An antibody approaching this site has to satisfy greasy and charged surfaces at once. The target, a Tsi6 family immunity protein from Vandammella animalimorsus, presents a helical face where leucines and a tyrosine lie among acidic and basic side chains. Covering nonpolar groups is usually favorable, but covering a charge costs energy unless a partner replaces the water it loses.

The target sequence: MIIEDLLTAIAKAKEMTEFRLNVNRNYGVYIHAKEQLENMQDAVAGKISIDGLVIDIGIMAVKELEASDPEYADALSLAAYLFKQWFSRMS

The starting antibody Fv: VH: EVQLQQSGPELEKPGASVKISCKASGYTSTTYLMNWVKQSNGKSLEWIGNIFTKPGYASYNQKFKGRATLTVDKSSSTAYMQLKSLTSEDSAVYYCARQGVFGGTKFYWGQGTTLTVSS VL: DIQMTQSPASLSASVGETVTITCRASKNIINELAWYQQKQGKSPQLLVYNANNLNEGVPSRFSGSGSGTQFSLKINSLQPEDFGSYYCQHYYVDPYTFGGGTKLEIK

Backbone model:
Amino acid sequence: MIIEDLLTAIAKAKEMTEFRLNVNRNYGVYIHAKEQLENMQDAVAGKISIDGLVIDIGIMAVKELEASDPEYADALSLAAYLFKQWFSRMS
Amino acid sequence: EVQLQQSGPELEKPGASVKISCKASGYTSTTYLMNWVKQSNGKSLEWIGNIFTKPGYASYNQKFKGRATLTVDKSSSTAYMQLKSLTSEDSAVYYCARQGVFGGTKFYWGQGTTLTVSS
Amino acid sequence: DIQMTQSPASLSASVGETVTITCRASKNIINELAWYQQKQGKSPQLLVYNANNLNEGVPSRFSGSGSGTQFSLKINSLQPEDFGSYYCQHYYVDPYTFGGGTKLEIK
């Protein structure tokens, strides 16, 4: 239930990040987002440990993207929120 | 500072539905959780559910699932809670409470909406 | 569901006294706990968030402490305006739940 919504949200956010990286491959916001989304996906898949994993993409979305790229900010925020909910259930 | 204004008191009959609104004002992020809370007899506080405003992802307390519906209208900064199939047990004060999601977990409460369900 | 056990249910105290209200969570909630004050006929008002962060505008005689499953709200040197009801609430995972409340009355 939550895990399927989370995986869908991560996949959508990753797709939107890749489109933006194809336009600006060196923008630090997009590089950071890609890295964090990959870590989230790997954590859900059990490929990496959740111990010490810090996800700050939601803060970034609000501060950096909410005004200029609201559709992308929404996708990142949803993925970050659902990841926190999944993480809290696993604790 | 965030200000939350709820719609006014409601008087309904058993079996009816009600829709309570909660309008946010003040210059804040549009990314938040809107919580809804029932208070019976001025004492017991029960969480009904919340809705994440982007894109409107809702969670419900099992006690209210199927009867409560949470929605948001992003353009008007208004959240809604609809409660259907009312009984006298639904007579209570209903609050909205805005919760920050990223960068801090403060709660801002509306003034409450009194619902009376009687035959 | 995480249960919040709040004690005492009622408490009588005099102006100038120090009181402590406690909440126990049935599962580890780390620090995701809020304390509220509610005056009769009014909405709850946030006193403390994240267990020990005092909300803006709340007098420094209020303090929160604890983590994991055990939490406390301490009120030093009670003032007349401090009498009312107090609630704890966790926001760790859905459903959120509240303590049963503590009614603080003037002796």

Nothing here comes from a binding experiment; every structure and outcome is a prediction. Antibody residues are marked HC (heavy chain) or LC (light chain), unmarked residues belong to the target, and numbering runs sequentially along each chain. Each step edits the parent sequence, the best design up to that point.

The first step, HC F52W in CDR-H2, is inferior by the score. Tryptophan lies against the target's S77, L78 and Y81, just as phenylalanine does. Elsewhere, the light chain gains contact with Q85, while HC T30, HC T31 and HC K54 lose contacts with E66, V62 and D74, respectively. The larger ring may shift how the antibody sits.

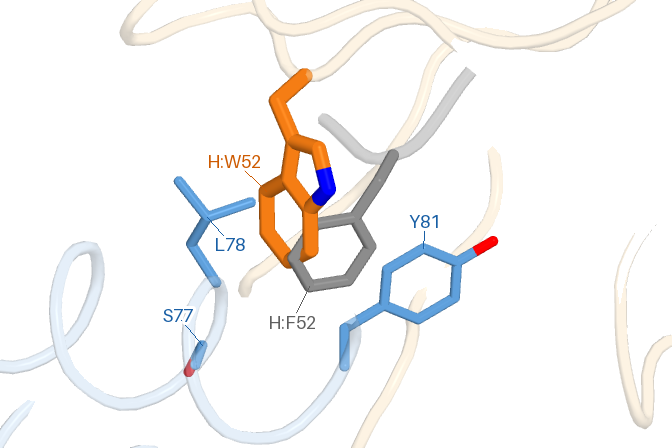
HC F52W beside target S77, L78 and Y81, with the old side chain gray, the new one orange and target residues blue. Here and below, any dashes link polar atoms that lie close in one sampled model; the description keeps to bonds found in a majority of the models.

HC Y57N, in the same loop, is far inferior by the score. The tyrosine hydrogen-bonds to D5 and rests on D5, L78 and L82. With asparagine, the complex cannot be modelled reliably. A short polar side chain is probably a poor cover for those leucines.

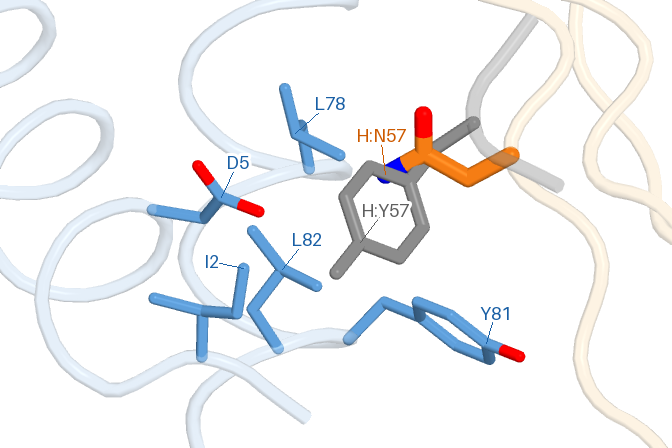
HC Y57N with target D5, L78 and L82.

In CDR-L3, LC V93A scores as inferior to the parent sequence. Valine leans on R89, whereas alanine makes no lasting contact, and the neighboring salt bridge from LC D94 to R89 disappears too. Valine may help hold the flexible arginine in place.

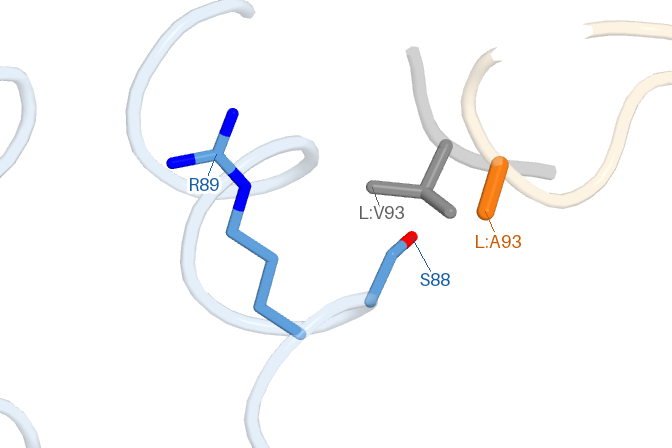
LC V93A near target S88 and R89.

HC F52Y comes out level by the score, so phenylalanine stays. Tyrosine keeps the ring against L78 and Y81, though no longer against S77. Its added hydroxyl appears tolerated but finds no hydrogen-bond partner on the target.

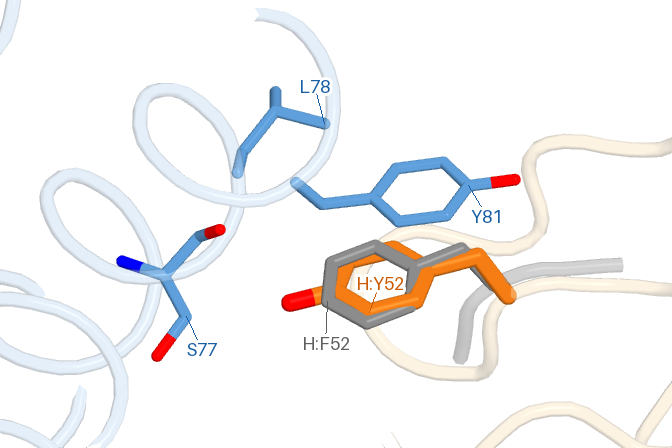
HC F52Y alongside target S77, L78 and Y81.

By the score, LC Y92S in CDR-L3 is inferior. Tyrosine lies against S88 and hydrogen-bonds to S91, with backbone hydrogen bonds to K84 and S88. Serine retains only the backbone bond to K84, and LC V93 also loses its hold on R89.

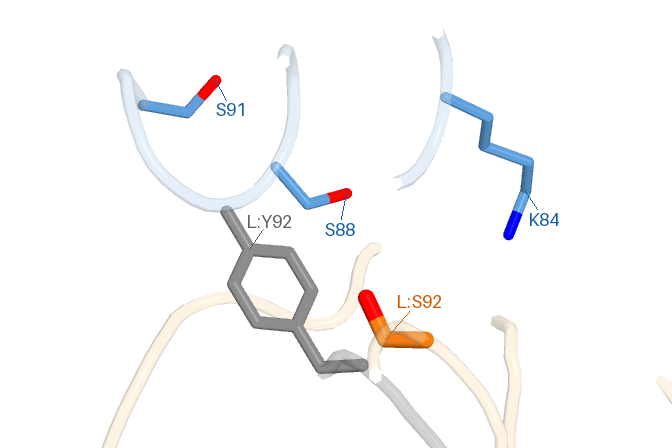
LC Y92S with target K84, S88 and S91.

HC Y57A proves far inferior by the score. No dependable binding geometry emerges to compare with tyrosine's. Alanine is nonpolar, but its methyl group is presumably too short to cover L78 and L82.

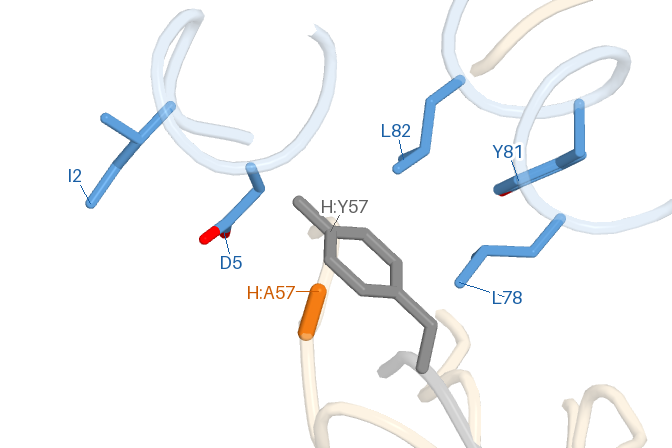
HC Y57A near target D5, L78 and L82.

In CDR-H1, HC T31R leaves the score about where it was and is not kept. Threonine touches V62 and hydrogen-bonds to E66. Arginine forms salt bridges with E66 and D74, lies against A73 and bonds to the backbone of P70. However, HC K54 loses its own salt bridge to D74, so the gains and losses may cancel.

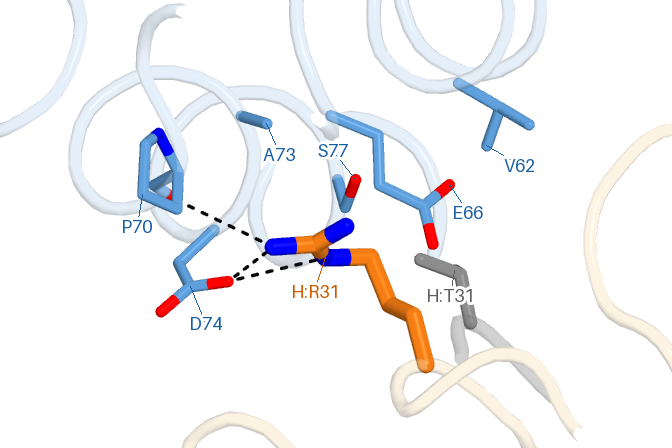
HC T31R among target V62, E66, P70, A73 and D74.

With HC Y57G, the design is far inferior by the score. Glycine removes the whole side chain that met D5, L78 and L82, and the antibody's placement becomes uncertain. Lost packing is the likely cause, perhaps compounded by a floppier loop.

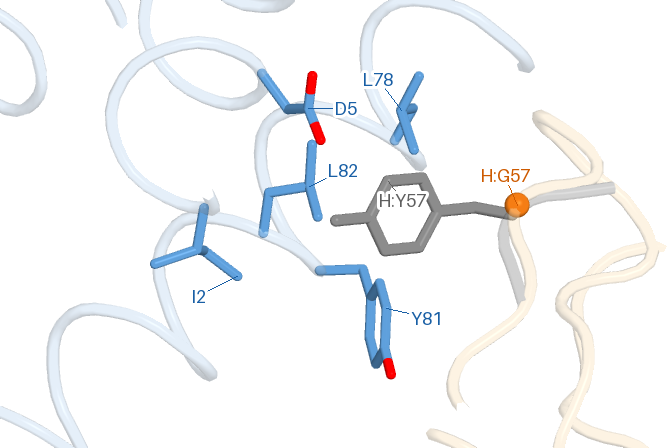
HC Y57G, overlaid on the earlier design's pose, with target D5, L78 and L82.

LC Y92N is superior by the score and joins the parent sequence. Asparagine keeps the backbone hydrogen bond to S88 and gives up tyrosine's other contacts, while LC D94 gains a backbone bond to R89. Since serine was inferior here, simply removing the ring cannot be the explanation. Asparagine may favor a more suitable loop shape, though the contacts do not settle this.

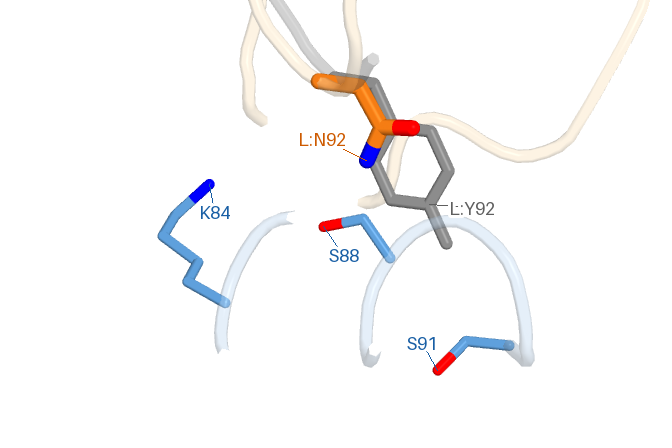
LC Y92N beside target K84, S88 and S91.

Next door, LC V93E scores as far inferior to this new parent sequence. Glutamate might seem a natural partner for R89, yet it only grazes the arginine that valine rested on, and the backbone bond from LC D94 to R89 goes. Together with the alanine result, this suggests that nonpolar bulk matters more here than opposite charge.

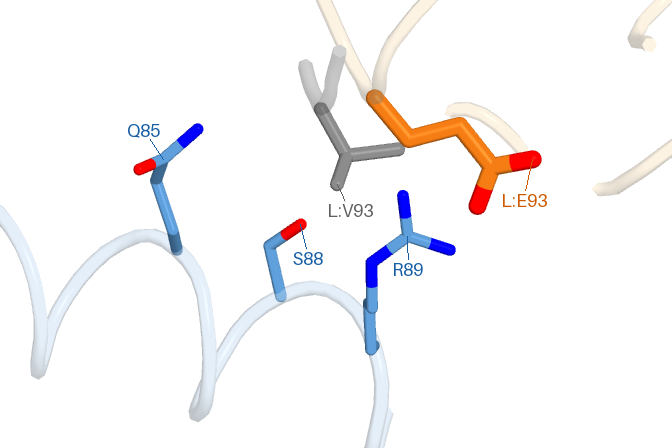
LC V93E with target Q85, S88 and R89.

HC S29G in CDR-H1 is roughly equal by the score, and serine remains. In the parent sequence, serine merely brushes V62 and E66, and glycine stays in faint contact with E66. HC T30 gains contact with E66 and LC K27 with the backbone of S88, while HC T31 leaves V62. Little seems to depend on this side chain.

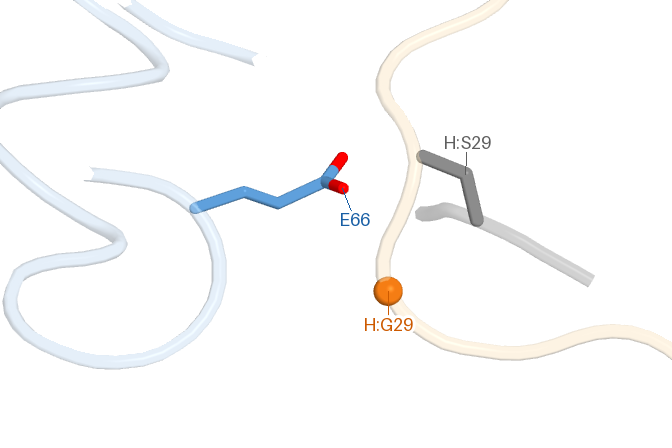
HC S29G near target E66, with the old binder overlaid on the new pose.

The score rates HC F52Q far inferior. Phenylalanine spreads across S77, L78 and Y81, but glutamine yields no trustworthy model of the complex. All the aromatic residues tried here fare better, which points to a need for a flat, largely nonpolar surface.

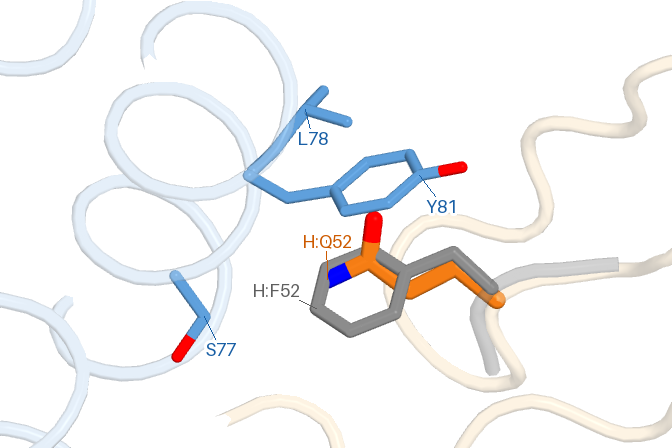
HC F52Q, overlaid on the earlier design's pose, with target S77, L78 and Y81.

HC L33F, in CDR-H1, is far inferior by the score. Leucine sits against Y81, and with phenylalanine the binding arrangement is no longer well defined. Both are hydrophobic, so shape is the likelier problem: a larger, rigid ring may not fit beside the target's tyrosine.

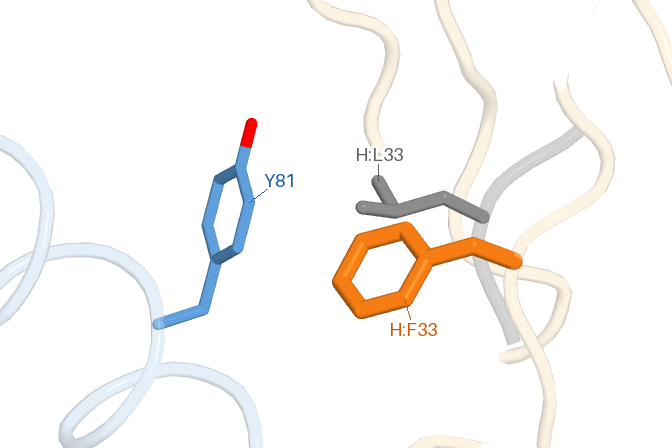
HC L33F beside target Y81.

In CDR-L1, LC E32D gives a design that is inferior by the score. Glutamate forms a salt bridge with K84, while aspartate makes no persistent target contact. The charge is the same, but a side chain shorter by one methylene apparently cannot span the gap.

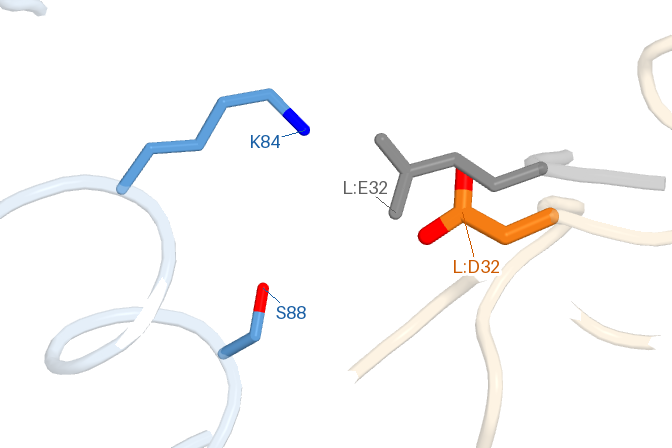
LC E32D with target K84 and S88.

HC Y57L scores on a par with the parent sequence, which keeps its tyrosine. Leucine still lies against D5 and L82, without the hydrogen bond to D5 or the contact with L78. CDR-H1 contacts also rearrange, and HC F52 leaves S77. Set against asparagine, alanine and glycine, this suggests that hydrophobic bulk counts for more than the hydroxyl.

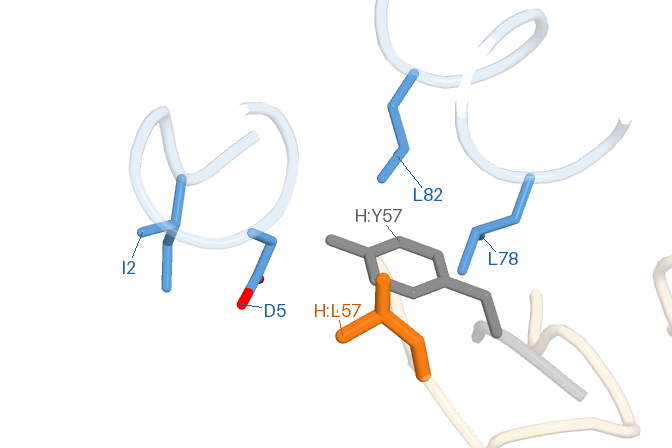
HC Y57L alongside target I2, D5, L78 and L82.

HC Y32K in CDR-H1 is superior by the score and is carried forward. Tyrosine has no consistent target contact, whereas lysine forms salt bridges with E66 and D74 and rests on S77. HC N50 gains a hydrogen bond to Y81, although HC T30 and HC T31 lose theirs to E66 and HC T31 leaves V62. Unlike HC T31R, this edit brings positive charge from a previously idle position, which may explain the difference.

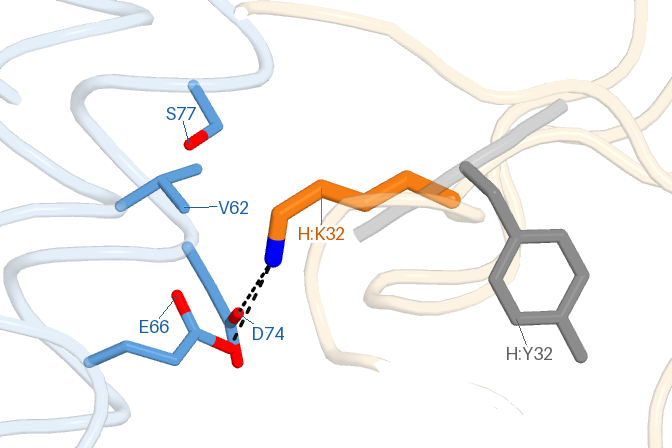
HC Y32K among target V62, E66, D74 and S77.

In CDR-L3, LC D94H scores as superior and enters the parent sequence. Histidine gives up aspartate's salt bridge to R89 but keeps the backbone hydrogen bonds to Q85 and R89. It lies against Y81 and Q85 and hydrogen-bonds to Y81, as LC Y96 now does too. Enclosing Y81 seems to outweigh the lost salt bridge, along with the loss of HC F102's contact with V62 and LC N92's backbone bond to S88.

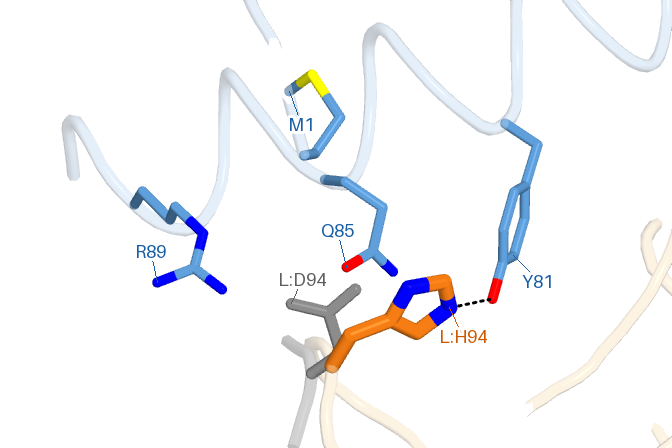
LC D94H with target Y81, Q85 and R89.

The best design overall combines HC Y32K with LC Y92N/D94H. It is far superior to the starting antibody by the score, and its interface is predicted with confidence.

Its sequence: VH: EVQLQQSGPELEKPGASVKISCKASGYTSTTKLMNWVKQSNGKSLEWIGNIFTKPGYASYNQKFKGRATLTVDKSSSTAYMQLKSLTSEDSAVYYCARQGVFGGTKFYWGQGTTLTVSS VL: DIQMTQSPASLSASVGETVTITCRASKNIINELAWYQQKQGKSPQLLVYNANNLNEGVPSRFSGSGSGTQFSLKINSLQPEDFGSYYCQHYNVHPYTFGGGTKLEIK

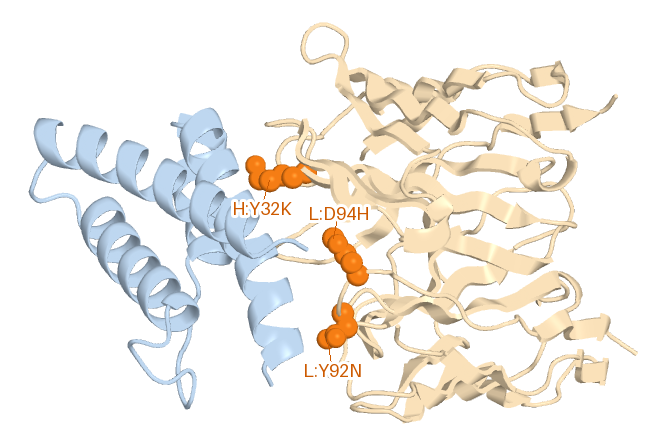
The whole final complex, with the target pale blue, the binder pale orange and side chains that differ from the start as orange spheres.

The predictions favor a binder that surrounds the target's Y81 and covers the adjacent L78 and L82. That calls for phenylalanine or tyrosine at HC 52, a bulky hydrophobic residue such as tyrosine or leucine at HC 57, and leucine at HC 33. Histidine at LC 94 adds both packing and hydrogen bonding to Y81. HC F102 covers G58, I59, S77, A80 and Y81, though no edit tests its importance.

Around this center, the predictions favor charges with the reach to meet their partners: lysine at HC 32 for E66 and D74, and glutamate at LC 32 for K84. CDR-L3 does best with asparagine at LC 92 and valine at LC 93, its backbone hydrogen-bonding along the target helix. The choices to avoid are small side chains at HC 57, glutamine or tryptophan at HC 52, phenylalanine at HC 33, a shortened acid at LC 32, serine at LC 92, and alanine or glutamate at LC 93.